# A nanobody against Halobacillus adenosylcobinamide kinase

The target is adenosylcobinamide kinase from Halobacillus: MDFITGGAHNGKLAWALQHYEGEAAVIRQRNAFDKGAASLVIVDQVETMIGERNDAQKFFQKLMDWERDNDVRQLVFIGTDITSGIVPMEAKDRKWRDDVGFQYQQFMKDAEAVYRIWFGIPQQIK

The starting nanobody, numbered sequentially along its chain: QVQLQESGGGLVQPGGSLRLSCAASGSVSGIEVAGWYRQPPGKQREWVATIDEYDMLFYADSVKGRFAISRDNAKNTVYLQMNDLKPEDTAVYYCNALINDRLSWGQGTQVTVSS

In silico complex, binder last:
């Protein structure tokens, strides 16, 4: 599994679609996932999933198991870096920011490669 | 189901211009991310240009300043304006587009730049 991060509007998804080969499916909402024959799965906006669902970690693990079960499969997680900047006023938004930060640390540990995208320019950091 | 069809290819002299179109048909919810790629004779397919979901534009170094990607979501169509064409731009040009959370590819259109 690979992880892509960077600021909002930095072209993370566009770069992933350029960089990874294959029939791609993009998941932004858990219920939107089509079980089709896709060999490349890109999970975009993982920070939003973490904020909306208590089961996000189980969903991510299920996708990592899916990738492991067949050598031609590839999984990519894309998350906006929301841990920089102004601390939110609302307690729920601070919890969300913290939860995203913890999940990104786990992605960085588990990923084979990690990229940070700066306005379309990739930097491989793992 | 979404289908992509390229058009606008052909034979052109060096220094000339062409405009490629990539039309999406079927159950089209909108074009989110779209790209142009090309496969020169005897070479691997290479990336040319991308327009993202926020209308940010990205180009390969070899085409910067000569090519312009654009999108018309009302027509579900992506364009590649190619100016100052050179013999090395000769290739089959393919589009792709992210529509309904799926990446679709077109069949390609031949561009030949020759005197």
């Amino acid at each position: 599994m690979d992880f892509i991060t960077g600021g909002a509007h930095n072209g993370k998804l566009a770069w992933a679609l350029q960089h990874y080969e294959g029939e791609a499916a993009v998941i932004r909402q858990r219920n939107a996932f089509d079980k089709g024959a896709a060999s490349l799965v890109i999970v975009d906006q993982v920070e939003t999933m973490i904020g909306e669902r208590n089961d996000a970690q189980k969903f991510f693990q299920k996708l990592m198991d899916w990738e492991r079960d067949n050598d031609v499969r590839q999984l990519v997680f894309i998350g906006t870096d929301i841990t920089s900047g102004i601390v939110p006023m609302e307690a729920k938004d601070r919890k969300w920011r913290d939860d995203v930060g913890f999940q990104y640390q786990q992605f960085m540990k588990d990923a084979e490669a990690v990229y940070r995208i700066w306005f379309g320019i990739p930097q491989q950091i793992k | 189901q979404v289908q992509l069809q390229e058009s606008g290819g052909g034979l052109v002299q060096p220094g000339g211009s062409l405009r490629l179109s990539c039309a999406a048909s079927g159950s089209v919810s909108g074009i989110e991310v779209a790209g142009w790629y090309r496969q020169p004779p005897g070479k691997q397919r290479e990336w040319v240009a991308t327009i993202d979901e926020y209308d940010m534009l990205f180009y390969a170094d070899s085409v910067k300043g000569r090519f312009a990607i654009s999108r018309d979501n009302a027509k579900n169509t992506v364009y590649l304006q190619m100016n100052d064409l050179k013999p090395e731009d000769t290739a089959v040009y393919y589009c792709n587009a992210l529509i309904n959370d799926r990446l679709s590819w077109g069949q390609g259109t031949q561009v030949t730049v020759s005197s």

Every structure and binding effect described here is a prediction; none has been measured.

## CDR3 and CDR2 contacts

The first step puts phenylalanine in place of the binder's Leu98, a CDR3 residue lying against target Leu17 and Val26. Predicted binding is sharply reduced, and the model finds no reliable placement for the nanobody. The space between the target's helix and strand probably cannot take an aromatic ring.

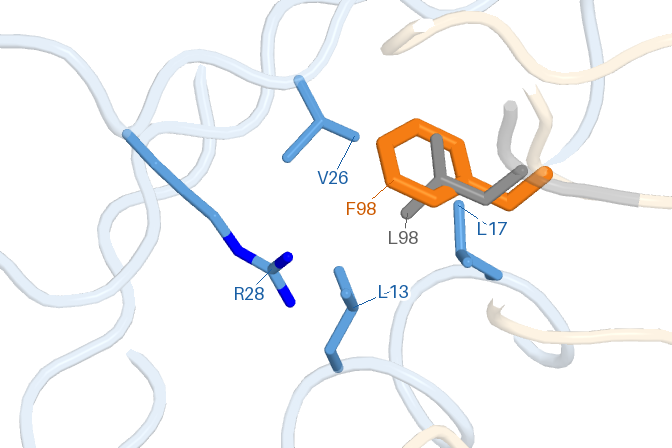
Phenylalanine replacing binder Leu98 near target Leu17 and Val26, with the old side chain gray, the new one orange and the target's residues blue. The close-ups each come from a single predicted structure, whose polar contacts are dashed; only those that persist from model to model count as bonds in the text.

Next come isoleucine in place of Glu53 in CDR2 and tyrosine in place of Arg102 in CDR3. Glu53 sits near the like-charged target Asp44, while Arg102 touches target Ala25 and holds Asp34 by a salt bridge and a hydrogen bond to its backbone. Predicted affinity falls steeply, leaving no dependable pose. Losing the salt bridge is a plausible cause, though either mutation could be responsible.

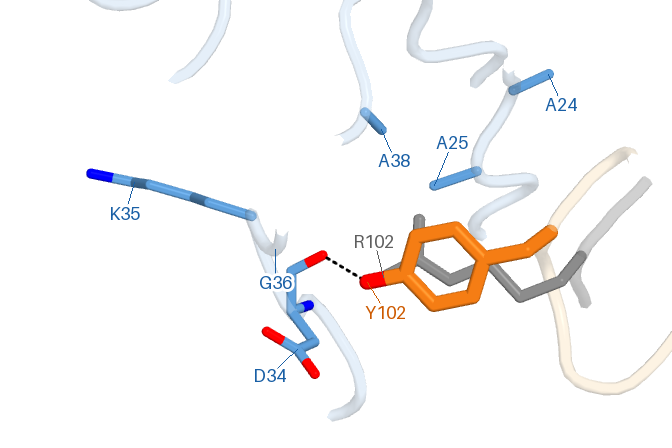
Tyrosine replacing binder Arg102 near target Ala25 and Asp34.

Proline goes in place of Tyr54, which rests on target His9, and valine in place of Leu98, the contact for target Leu17 and Val26. The pair is predicted to be very harmful, and the docking becomes uncertain. Valine may be too short, or proline may distort CDR2.

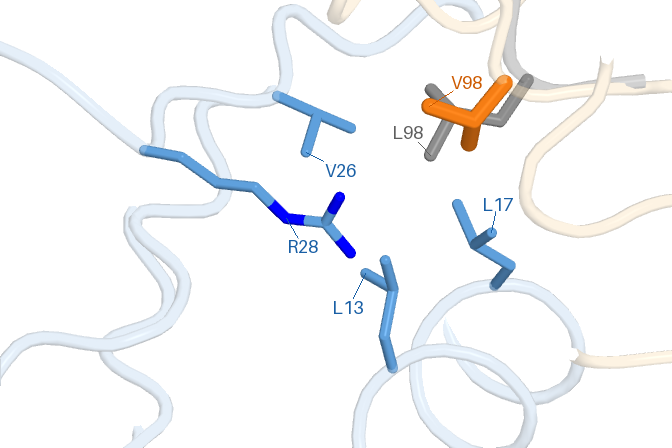
Valine replacing binder Leu98 near target Leu17 and Val26.

## The helix and flanking loops

The binder's Val33, in CDR1, lies on the target helix at Ala14 and Leu17, and Thr50, in CDR2, grazes Ala14. With methionine in place of Val33 and tyrosine in place of Thr50, predicted binding is greatly reduced. No convincing complex forms, perhaps because the larger side chains crowd the helix.

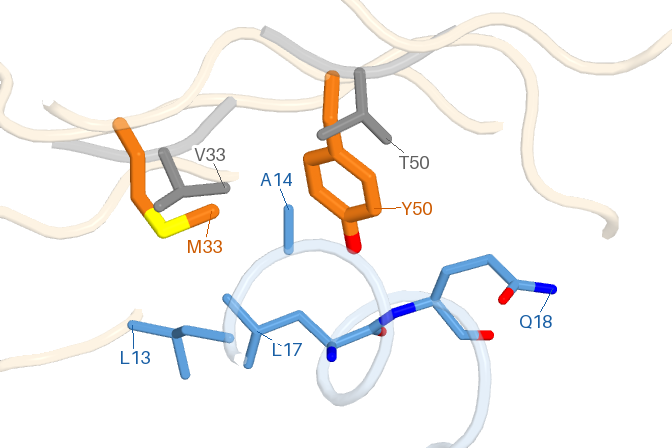
Methionine and tyrosine replacing binder Val33 and Thr50 near target Ala14 and Leu17.

This step tries histidine in place of Tyr54 and serine in place of Phe58, giving up the CDR2 rings that meet target His9 and Gly120, respectively. Predicted binding is essentially unchanged. His54 only brushes His9, Ser58 makes no lasting contact, and binder Glu53 no longer sits near target Asp44. The original ring contacts seem to contribute little, unless reduced repulsion offsets their loss. The starting sequence remains the working design.

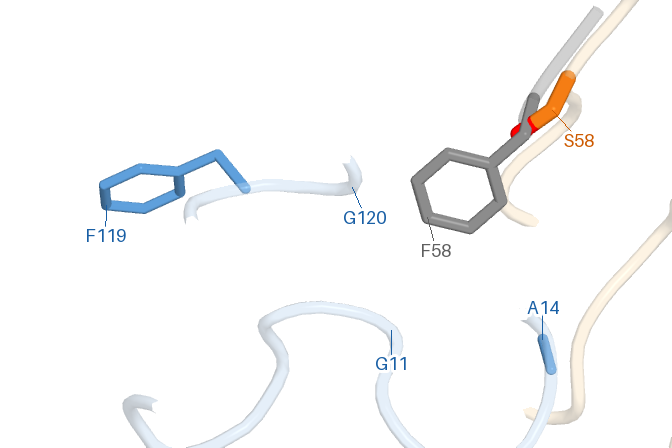
Serine replacing binder Phe58 near target Phe119 and Gly120.

The binder's Leu103, in CDR3, touches target Leu17 and Ala24 and pairs its backbone with that of Ala24. With phenylalanine in place of Leu103, predicted affinity falls a long way. The pose is no longer trustworthy, suggesting that a ring is too bulky beside this backbone pairing.

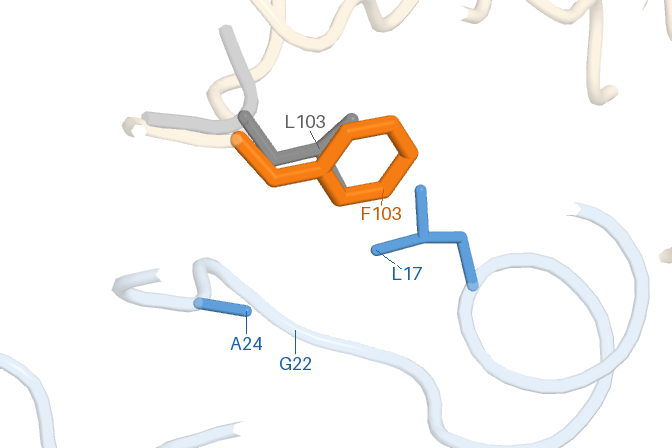
Phenylalanine replacing binder Leu103 near target Leu17 and Ala24.

## The polar edge and its neighbors

Aspartate goes in place of Glu32, the CDR1 residue that forms a salt bridge with target Arg28, and threonine in place of Phe58, which lies on target Gly120. The combination is predicted to be harmless but offers no gain, and is not kept. Asp32 preserves the bridge, while Thr58 has no stable contact. Again the ring at binder position 58 looks dispensable.

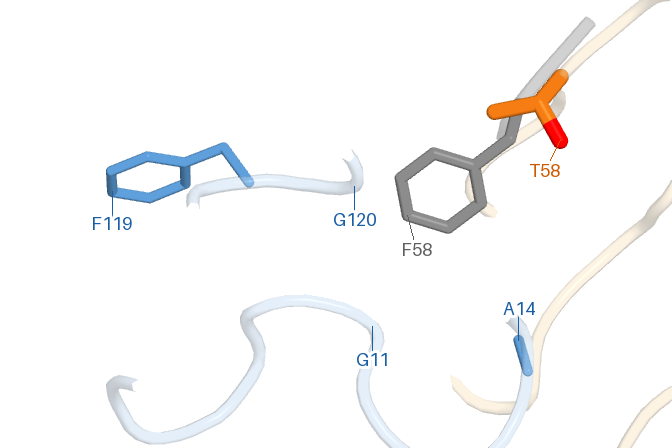
Threonine replacing binder Phe58 near target Phe119 and Gly120.

Leucine in place of Glu53 removes the charge near target Asp44, and proline in place of Phe58 removes the ring on target Gly120. Predicted binding is severely reduced, and the nanobody's position is unresolved. Since serine and threonine are tolerated at 58, the likelier culprits are proline's backbone constraint or a hydrophobic residue at 53.

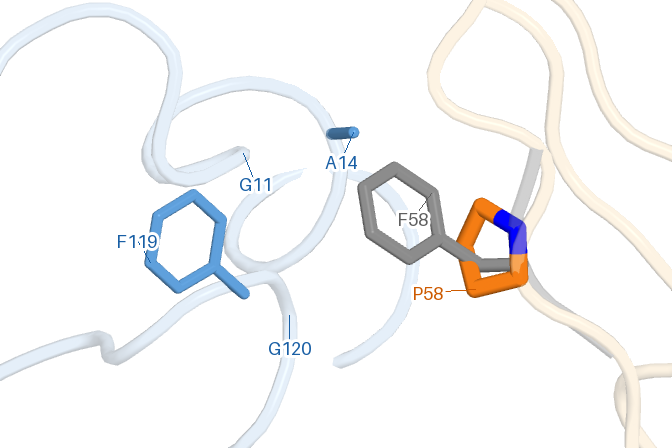
Proline replacing binder Phe58 near target Phe119 and Gly120, with the variant laid onto the earlier design's pose.

The following step puts tyrosine in place of both Glu53, near target Asp44, and Leu98, against target Leu17 and Val26. A large fall in predicted affinity follows, with no credible pose. The ring at 98 could be enough to explain it, as with phenylalanine, so this says little about position 53.

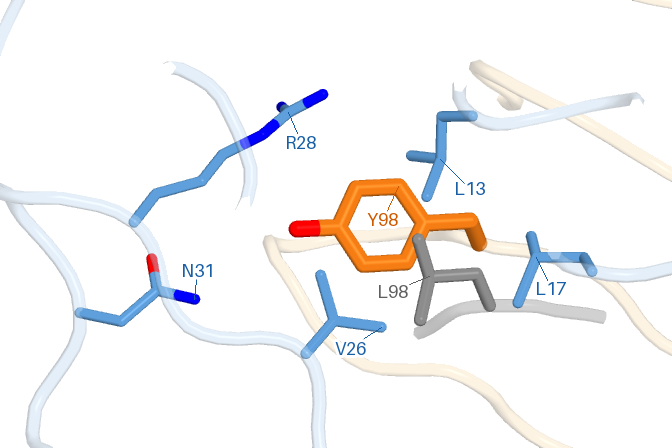
Tyrosine replacing binder Leu98 near target Leu17 and Val26.

Glutamine in place of Glu32 keeps the side chain's length but removes the charge that pairs with target Arg28. Predicted binding is improved, and this becomes the working design. Gln32 makes only glancing contact with Arg28, and binder Glu53 is no longer close to target Asp44. Easing that repulsion may be worth more than the lost salt bridge.

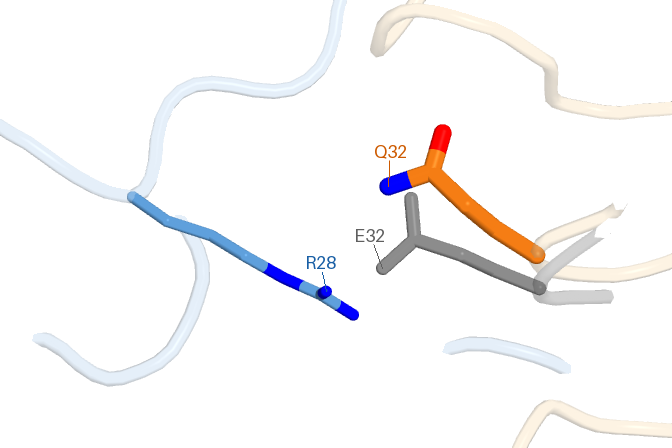
Glutamine replacing binder Glu32 near target Arg28.

## The strand and the groove beside it

On this background, leucine goes in place of Tyr54, the contact for target His9, and asparagine in place of Arg102. That arginine touches target Ala25, forms its salt bridge with Asp34 and hydrogen-bonds to the backbone of Asp34 and Lys35. The mutations are predicted to be strongly harmful, and the complex loses definition. Neutral, short asparagine probably cannot stand in for arginine, although Leu54 may share the blame.

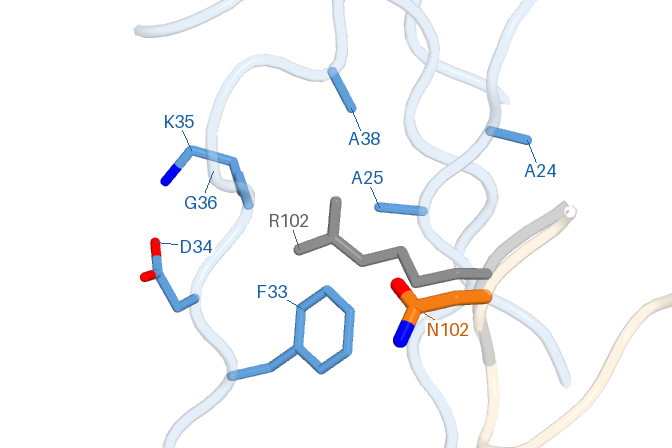
Asparagine replacing binder Arg102 near target Ala25, Asp34 and Lys35.

Lysine in place of Tyr54, beside target His9, comes with isoleucine in place of Leu98, against target Leu17 and Val26. Predicted binding is much reduced, with no settled docking. Isoleucine is the same size as leucine but branches nearer the backbone, so shape may matter here, though the lysine's effect cannot be separated out.

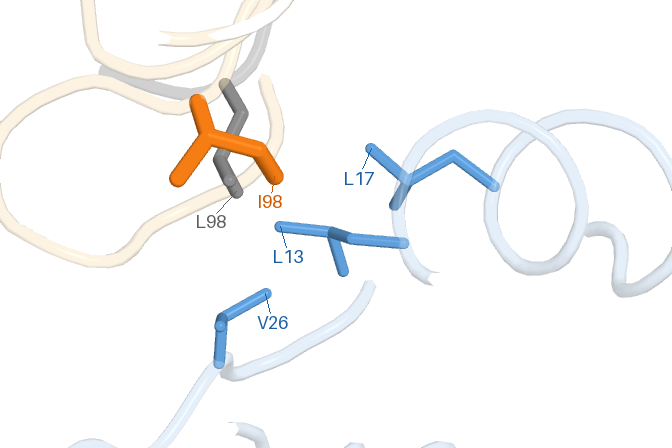
Isoleucine replacing binder Leu98 near target Leu17 and Val26.

Another step pairs isoleucine in place of Gln32, which skims target Arg28, with methionine in place of Leu98, on target Leu17 and Val26. Predicted affinity falls heavily, and no firm pose emerges. Ile32 may contribute, but even flexible methionine gives no sign of matching leucine's fit.

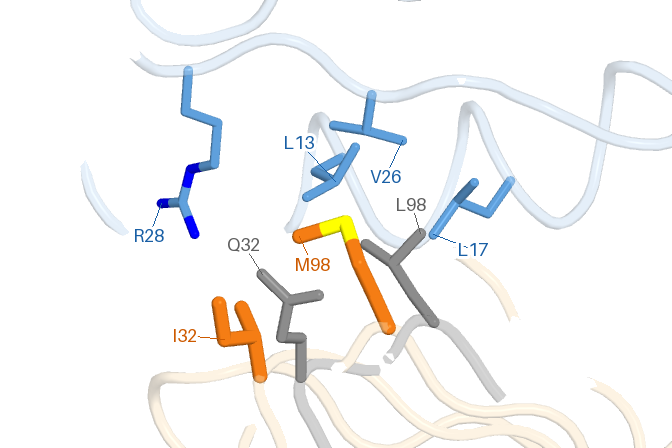
Methionine and isoleucine replacing binder Leu98 and Gln32 near target Leu17, Val26 and Arg28.

Serine goes in place of Thr50, which now rests on target Ala14, and threonine in place of Leu103, which touches target Leu17 and pairs with Ala24. Together they are predicted to be helpful, and both enter the working design. Ser50 has no persistent contact. Thr103 gives up leucine's packing but keeps the backbone pairing and adds a side-chain hydrogen bond to the Ala24 backbone. That bond may secure the strand edge, though the gain belongs to the pair.

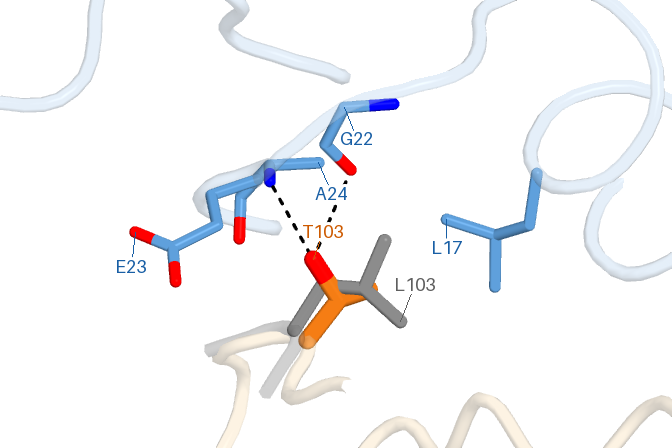
Threonine replacing binder Leu103 near target Leu17 and Ala24.

Glycine goes in place of the binder's Ala34, a CDR1 residue with no regular target contact, and asparagine in place of Asp101, a CDR3 residue that lies on target Val26 and pairs with its backbone. Predicted affinity rises, and both are kept. Asn101 retains the same contacts, and binder Leu98 now also reaches target Leu13. Glycine may let the surfaces settle closer, or a neutral amide may suit Val26 better; the contacts do not decide between them.

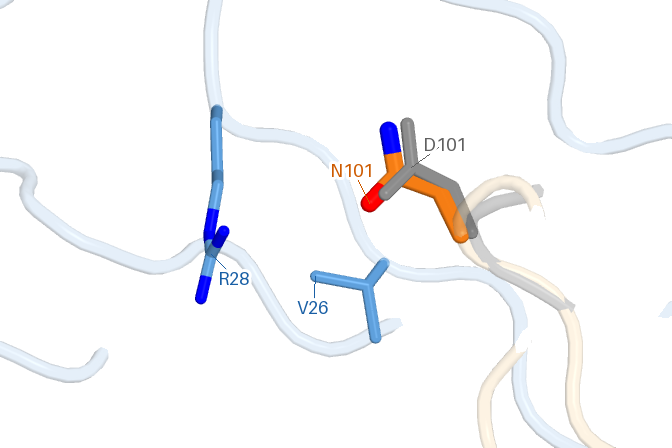
Asparagine replacing binder Asp101 near target Val26 and Arg28.

## What the target wants

The best design carries Gln32, Gly34, Ser50, Asn101 and Thr103, with a confidently modelled interface and predicted binding far better than at the start: QVQLQESGGGLVQPGGSLRLSCAASGSVSGIQVGGWYRQPPGKQREWVASIDEYDMLFYADSVKGRFAISRDNAKNTVYLQMNDLKPEDTAVYYCNALINNRTSWGQGTQVTVSS

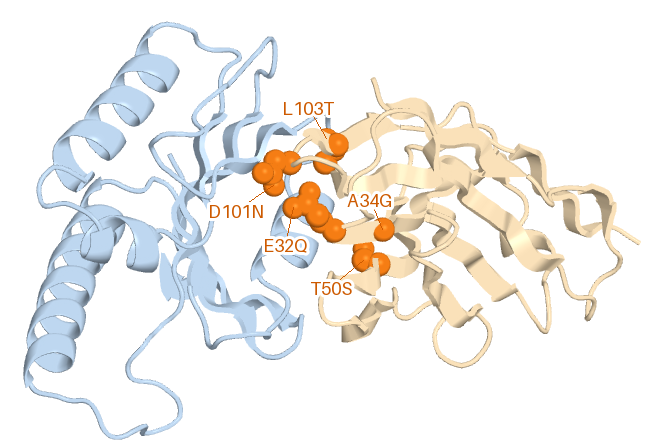
The final complex, with the target pale blue, the binder pale orange and side chains that differ from the start as orange spheres.

The predictions favor a closely fitted hydrophobic center. Binder Leu98 meets target Leu13, Leu17 and Val26, and every variant replacing it fares badly, although only phenylalanine is tested alone. Binder Val33 covers the neighboring helix, with framework Trp47 on target Gln18.

Along the target strand, they favor backbone pairing from binder positions 101 and 103, with a neutral amide at 101, a small hydroxyl-bearing residue at 103, and Arg102 reaching target Asp34. Neutral glutamine is preferred at binder position 32, and in the best design it is Glu53 that forms the salt bridge with target Arg28.

The binder's Tyr54, Met56 and Phe58 cover the target loops around His9 and Phe119, though 54 and 58 tolerate some smaller polar residues. The predictions argue most clearly against aromatic rings at binder positions 98 and 103. On the weaker evidence of paired mutations, they also discourage extra bulk at 33 and 50, proline in CDR2, hydrophobic residues at 53 and the loss of Arg102.